# Mutating a minibinder against a GerMN domain

The target, a GerMN domain-containing protein from Deinococcus: MYFTDPQVQRLKPETRTIQVVQTNPRAVAQAAVNVWTQGPFDKGLLGVVPTGSVAPKVYLRGQHFFVDLPESYAKLRYGTSGERMLLCTLTRTLLDSRGQDVTFLLAGQNVETLGHLDLREPYTREDCADQ

The starting binder, 63 residues long: QRRRLSPAIKRELLLAMADFLAEGGSVDEFNGLQEVYRDYEKYLVRNADGTYSVRERELEALQ

Predicted starting complex, target first:
């Protein structure tokens, strides 16, 4: 799992044990994203969406994830750094175990931006590398 | 601009949605993607092994 630091500047890993009913890769990825919406257990880390936010829907074909963000995520009014953490904590959470890239949708639509950051092309581990 | 997603990525998205259904998922869970599925489901071909393929030429011709 990936979350952010209190300054919303860096990606921070947190190891979590996740119990899943289905073991197929898409269902495992969806369970990880559901936990991502709940925020970290580590008090030194920060969740990137409000507690109780609707979880994105996760789809998987081969090495490509598709993440459908709820419309409400475009209304969070985050700056560039907050949006980067939102997209990149999701990307790194998904790609840490499997896959090559993540394509983000907004309410079922392939839009140009979330608010600041580009959604036109897939996100990779390299796009979300953090120091 | 909504037109940055390539036809190849749209094909993979459609196949990913079909795989979700084959795993026992429900169309009701697609939320905003329900209409996308309905518009393109006719381009899906179910293979003998239960997997899905897409009619790529016909799908690309829609654009």
């Amino acid at each position: 799992m990936y979350f952010t630091d209190p300054q919303v500047q860096r990606l921070k890993p947190e190891t979590r044990t996740i119990q899943v009913v289905q073991t197929n890769p898409r269902a495992v990825a969806q369970a990880a994203v559901n936990v991502w919406t709940q925020g970290p257990f580590d008090k030194g880390l920060l969740g990137v969406v409000p507690t109780g936010s609707v979880a994105p829907k996760v789809y998987l074909r081969g090495q490509h994830f598709f993440v459908d963000l709820p419309e409400s995520y475009a209304k969070l009014r985050y700056g560039t750094s907050g949006e980067r953490m939102l997209l990149c904590t999701l990307t790194r959470t998904l790609l840490d175990s499997r896959g090559q890239d993540v394509t983000f949708l907004l309410a079922g639509q392939n839009v140009e931006t979330l608010g600041h950051l580009d959604l036109r092309e897939p996100y990779t581990r390299e796009d979300c590398a953090d120091q | 601009q909504r037109r940055r997603l390539s036809p190849a990525i749209k094909r993979e998205l459609l196949l990913a949605m079909a795989d979700f259904l084959a795993e026992g998922g429900s169309v009701d869970e697609f939320n905003g993607l329900q209409e996308v599925y309905r518009d393109y489901e006719k381009y899906l071909v179910r293979n003998a092994d239960g997997t899905y393929s897409v009619r790529e030429r016909e799908l690309e011709a829609l654009q």

The site lies mainly on target strands carrying Y59, R61, F66, D68 and L105, along with helical R26 and nearby loops. The binder meets it with its first helix and the loops on either side. Every structure and outcome here is computed, and none is measured.

Mutations always refer to the binder, and each mutant is built from, and compared with, the best design so far.

## F20L, A22E and E29D

In the first helix, F20 rests against the target's R26 and Y59, while A22 has no steady partner. Loop residue E29 grazes target K57 and Y59. When it comes to F20L, A22E and E29D together, predicted binding gets worse. No reliable pose emerges, so the cause is unclear.

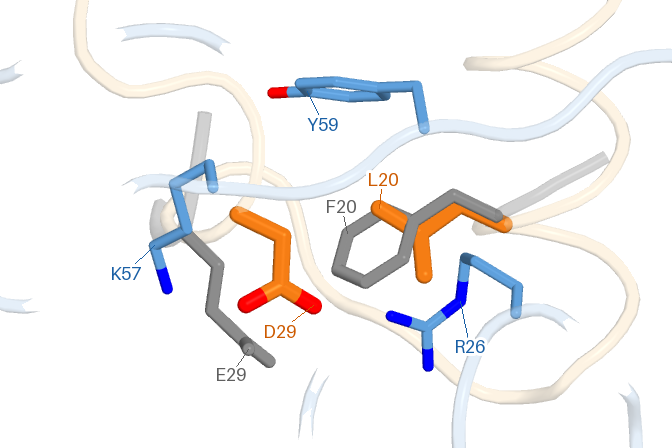
F20L and E29D near target R26, K57 and Y59, with old side chains gray, new ones orange and target residues blue. Only one of the repeated predictions is pictured each time, with dashes for its possible hydrogen bonds; the text follows the consensus of the predictions, so the two can differ.

## R2N and E23R

R2 brushes the target's Q109 to V111 loop, and helical E23 touches target N24 and forms a salt bridge with R26. R2N with E23R yields a binder predicted to grip less firmly. The pose is uncertain, but a positive arginine may be repelled by R26.

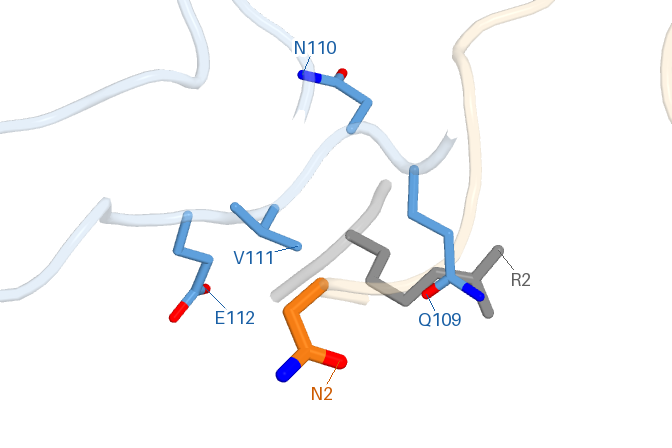
R2N beside target Q109, N110, V111 and E112.

## E23D and V54A

E23D shortens the acid that pairs with target R26, and V54A trims a strand residue with no steady target contact. The pair is predicted to make a far better binder, and both carry forward.

D23 holds no steady contact, so that salt bridge appears dispensable. Elsewhere, binder L5 moves onto target L105 and Q109, and the S6 backbone hydrogen-bonds to target N110, while a few other contacts lapse. This resettling may explain the gain, though neither mutation can be credited alone.

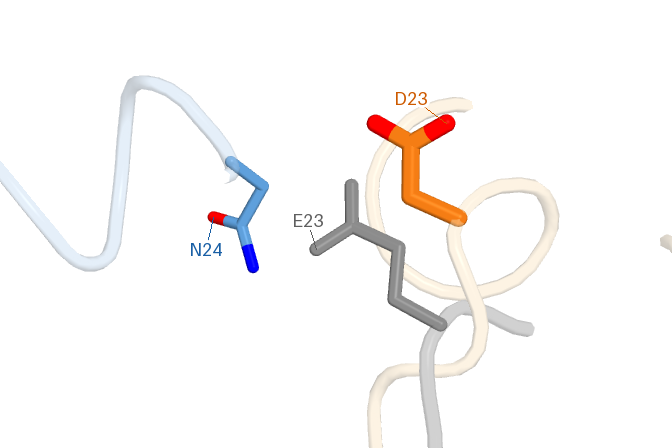
E23D near target N24.

## L13E, A16E and E29R

Helical L13 lies on the target's Y59 and F66, and A16 skims target L60 and R61. E29 now has a salt bridge to target K57 and backbone hydrogen bonds with K57 and Y59. From what the model says, L13E, A16E and E29R likely diminish binding greatly. No dependable pose remains. Plausibly, charge suits the aromatic patch poorly, and R29 repels K57.

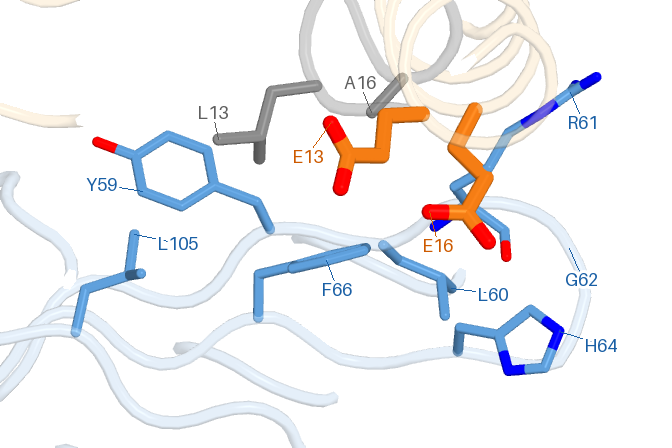
L13E and A16E near target Y59, L60, R61 and F66.

## L15Q, E29Q and L33D

Helical L15 leans on target R61, E29 pairs with K57, and loop residue L33 covers target Y59 and G108. Put simply, L15Q, E29Q and L33D are predicted to make the binder stick less tightly.

The pose shifts. Q15 still touches R61, but Q29 loses the salt bridge and D33 has no steady contact. Losing both a charge pair and a hydrophobic cover for Y59 is a likely cause.

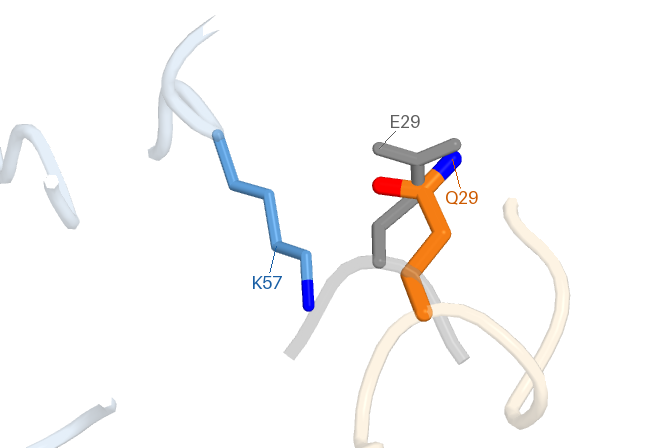
E29Q beside target K57.

## F20L, G32N and L33I

F20 now rests on target R26, loop residue G32 grazes target D68 and G108, and L33 covers Y59 and G108. Given F20L, G32N and L33I, the model expects improved binding, and this becomes the best design so far.

L20 only brushes R26, N32 lightly touches several residues around Y59, and I33 sits on Y59 and D68. Branched isoleucine may fit this spot better, but the contacts single out no cause.

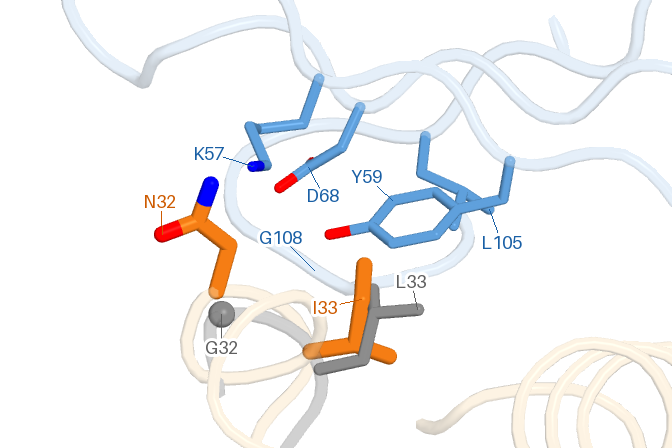
L33I and G32N near target K57, Y59, D68 and G108.

## L20F, I33L and L44M

L20F and I33L restore the earlier side chains facing target R26 and Y59, while L44M alters a strand position without steady target contact. With these three, predicted binding gets much worse.

F20 rests on R26 again, and L33 reaches Y59, D68 and G108, so the contacts do not explain the drop. L20 and I33 may matter, but M44 could also be responsible.

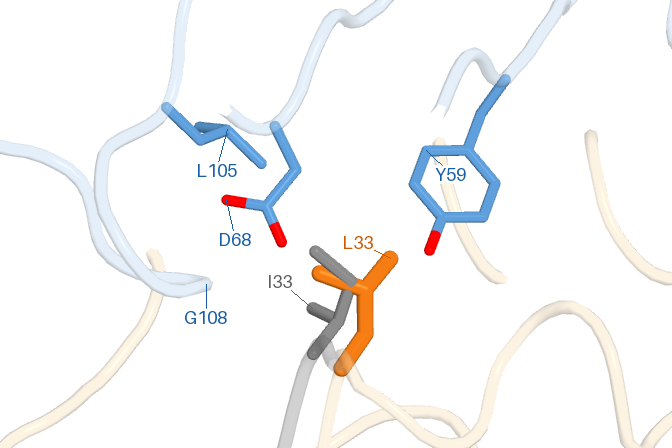
I33L near target Y59, D68, L105 and G108.

## E29Q and F30L

E29 pairs with target K57, and its loop neighbor F30 lies against target Y59. E29Q with F30L yields a binder predicted to grip far less firmly. The model cannot place it with confidence. Removing a charge and an aromatic ring together probably weakens this loop's hold.

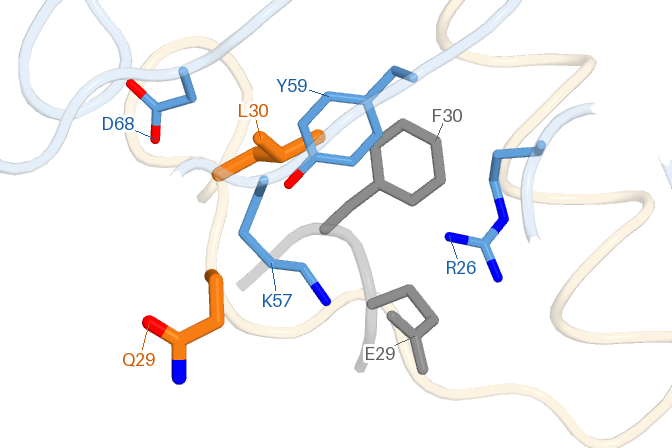
E29Q and F30L near target R26, K57, Y59 and D68.

## Q1Y, I9Q and E29W

Q1 grazes target V111 and E112, helical I9 sits on target F66, and E29 pairs with K57. Q1Y, I9Q and E29W are predicted to leave a far poorer binder. No trustworthy pose results. Tryptophan cannot form the salt bridge, which may be part of the reason.

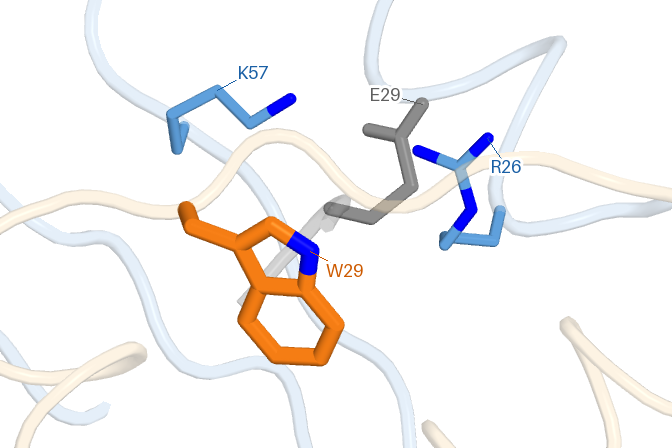
E29W near target R26 and K57.

## R3E, L15V and N32Q

R3 lies against target N110, sharing a backbone-to-backbone hydrogen bond. L15 leans on target R61, and N32 skims the Y59 region. The model suggests that R3E, L15V and N32Q sharply diminish binding. The pose is unresolved, though valine's shorter reach and weaker helix preference could contribute.

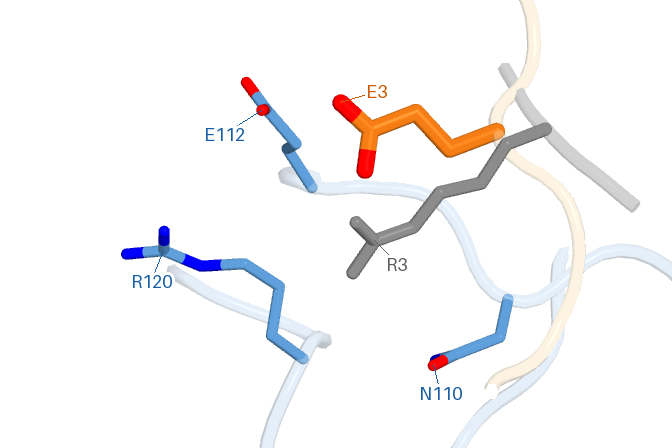
R3E near target N110, E112 and R120.

## L5N, I9F and N32L

L5 rests on target L105 and Q109, I9 on F66, and N32 lies lightly near Y59. L5N, I9F and N32L are predicted to make the binder stick far less tightly. There is no convincing pose, but small, polar asparagine seems a poor partner for L105.

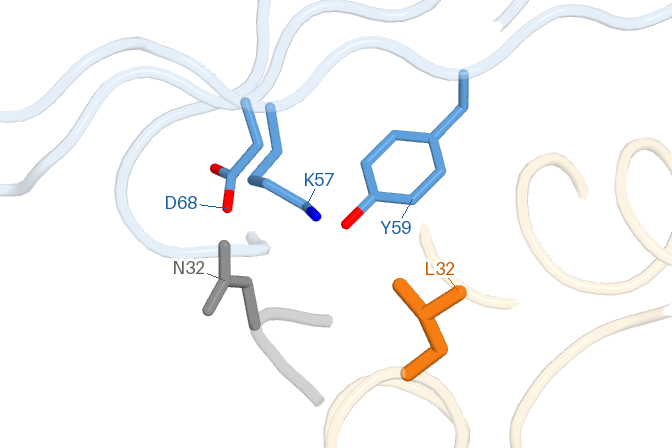
N32L near target K57, Y59 and D68.

## L13N and F30S

L13 and F30 both touch target Y59, and L13 also touches F66. Given L13N and F30S, the model expects greatly diminished binding. It settles on no pose, probably because two small polar groups cannot replace the hydrophobic packing around these rings.

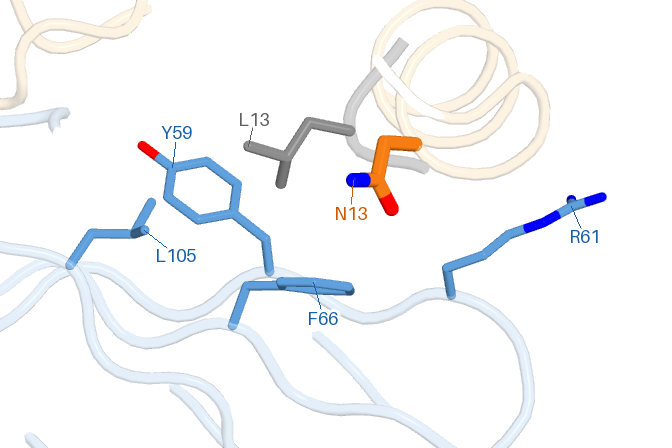
L13N near target Y59, R61, F66 and L105.

## L5Y, L13M and V45E

L5 touches target L105 and Q109, L13 touches Y59 and F66, and strand residue V45 has no steady target contact. With L5Y, L13M and V45E, predicted binding gets worse.

M13 keeps both aromatic partners, and Y5 adds target N110 to its own. However, binder R3 and S6 lose their backbone hydrogen bonds to N110, which suggests the tail sits less well.

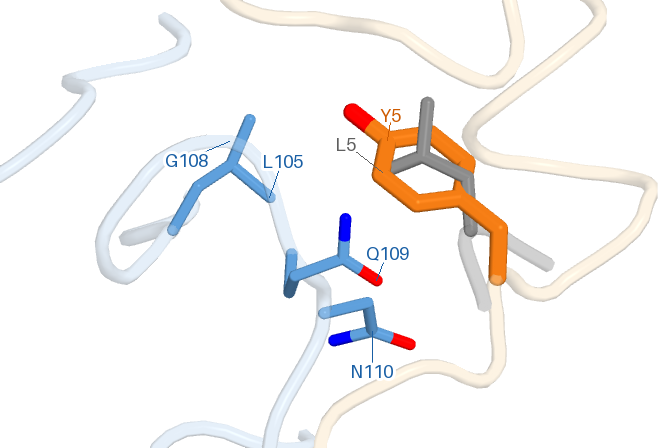
L5Y near target L105, G108, Q109 and N110.

## L5F, I9K and E29D

L5 rests on target L105 and Q109, I9 on F66, and E29 pairs with K57. L5F, I9K and E29D yield a binder predicted to grip about as firmly, and the best design so far stays.

F5 retains leucine's partners and adds N110. K9 leaves F66 to touch target T103 and hydrogen-bond to N110, while D29 preserves the salt bridge. Gains and losses may roughly cancel.

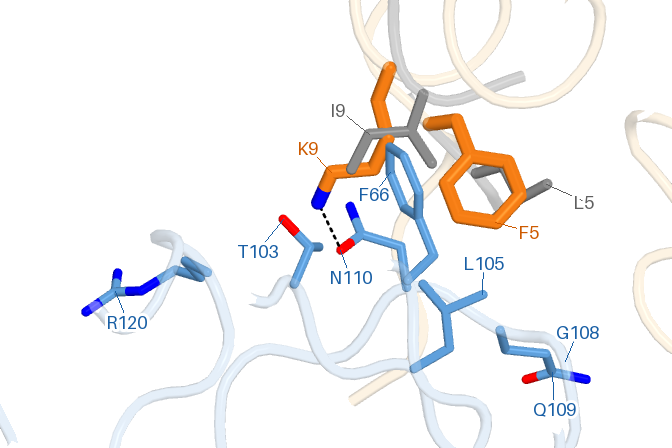
L5F and I9K near target F66, T103, L105 and N110.

## R3N, L5F and F30D

R3 holds target N110, L5 touches L105 and Q109, and F30 lies against Y59. R3N, L5F and F30D are predicted to leave a far poorer binder, with no reliable pose. Since F5 was tolerated in the previous mutant, suspicion falls on the other two, especially the acid replacing a ring beside Y59.

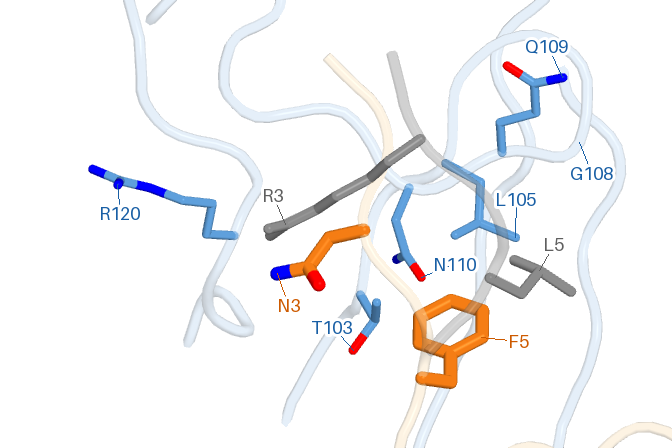
L5F and R3N near target L105, Q109 and N110.

## R2S and D19W

R2 now forms a salt bridge with target E71 and touches V111, while helical D19 forms one with target R61. According to the model, R2S and D19W likely diminish binding greatly. The pose is uncertain. Neither replacement is charged, so losing either bridge, or both, could be responsible.

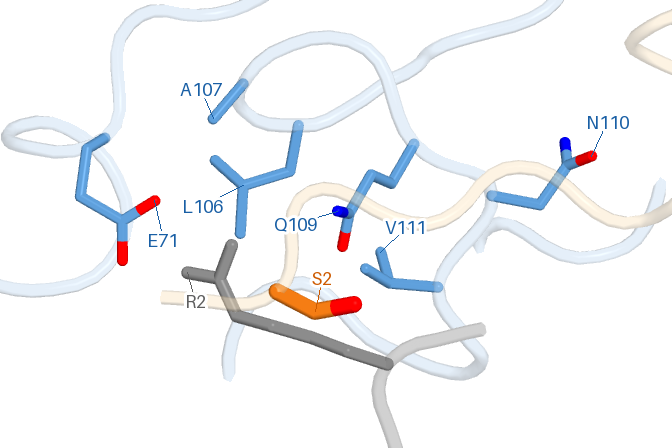
R2S near target E71, N110 and V111.

## A22N, D23Q and E60A

A22 and D23 in the first helix, and E60 in the third, all lack steady target contacts. A22N, D23Q and E60A are predicted to make the binder stick more tightly, and all three are kept.

Q23 just brushes target N24, and binder R3 and I33 lose some packing. The contacts do not account for the gain.

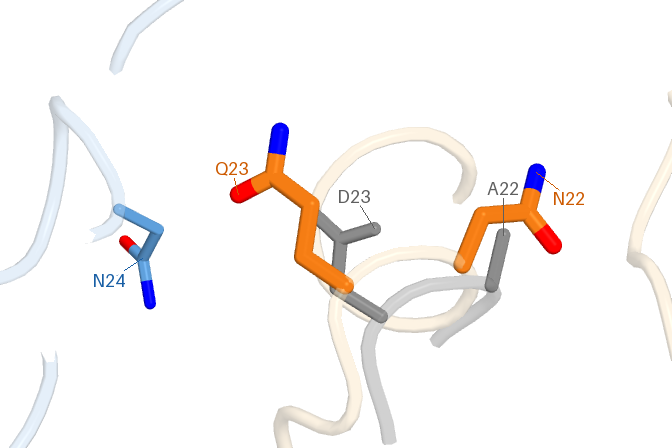
D23Q and A22N near target N24.

## R3V, L15Q and E29D

R3 now only grazes target Q109 and N110, L15 leans on R61, and E29 pairs with K57. Given R3V, L15Q and E29D, the model expects diminished binding.

Yet V3 makes a backbone hydrogen bond with N110, Q15 hydrogen-bonds to R61, and D29 keeps its salt bridge. Added hydrogen bonds need not help, and these contacts leave the decline unexplained.

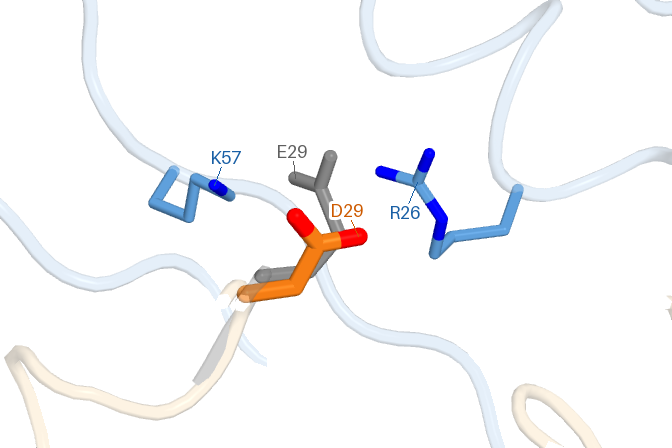
E29D near target R26 and K57.

## R3L, L13D and N32L

R3 brushes target Q109 and N110, L13 covers Y59 and F66, and N32 skims the Y59 region. When it comes to R3L, L13D and N32L, predicted binding gets much worse. No dependable pose is found. An acid against the aromatic patch is a likely culprit, although every mutant replacing N32 also fares badly.

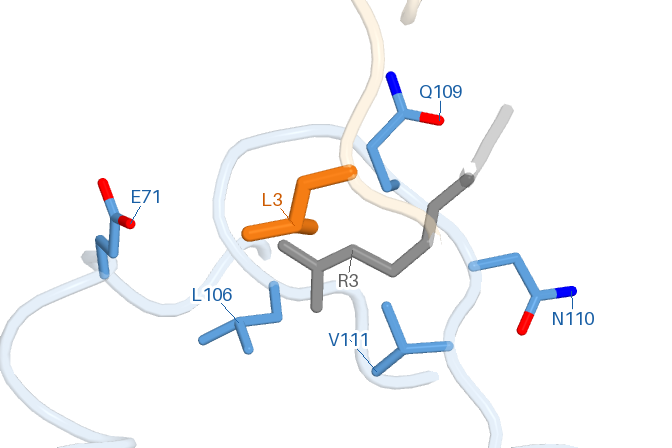
R3L near target Q109, N110 and V111.

## The final design

The best design overall carries F20L, A22N, E23Q, G32N, L33I, V54A and E60A relative to the start. It is predicted to bind far better, and its interface is modelled with confidence.

Its sequence: QRRRLSPAIKRELLLAMADLLNQGGSVDEFNNIQEVYRDYEKYLVRNADGTYSARERELAALQ

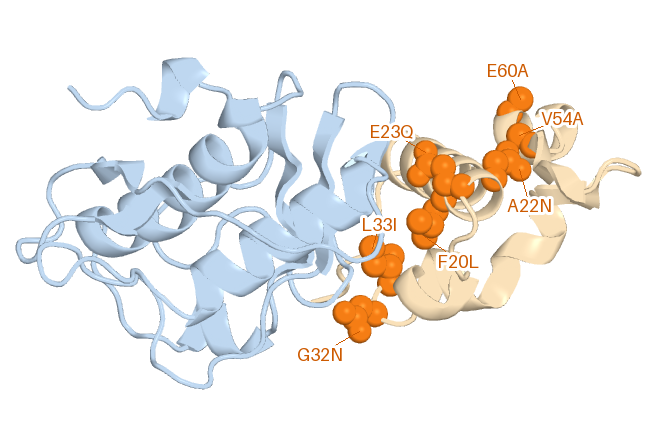
The whole final complex, with the target pale blue, the binder pale orange and side chains that differ from the start as orange spheres.

## What this target wants from a binder

The predictions favor hydrophobic cover for the target's Y59 and F66: leucine at binder position 13, phenylalanine at 30 and isoleucine at 33. Binder I9 and E12 also rest on F66, though lysine at 9 is tolerated in one combination.

Around that center, they favor acids at binder positions 29 and 19, facing target K57 and R61, and leucines at 15 and 20, against R61 and R26. In the tail, L5 covers target L105 while the S6 backbone bonds to N110. Asparagine is favored at 32, and position 23 needs no salt bridge.

The changes to avoid are polar or charged side chains at 13, 30 and 33, loss of the acid at 19 or 29, and probably arginine at 23. Because every mutant combines several mutations, each of these preferences is an inference from predicted results.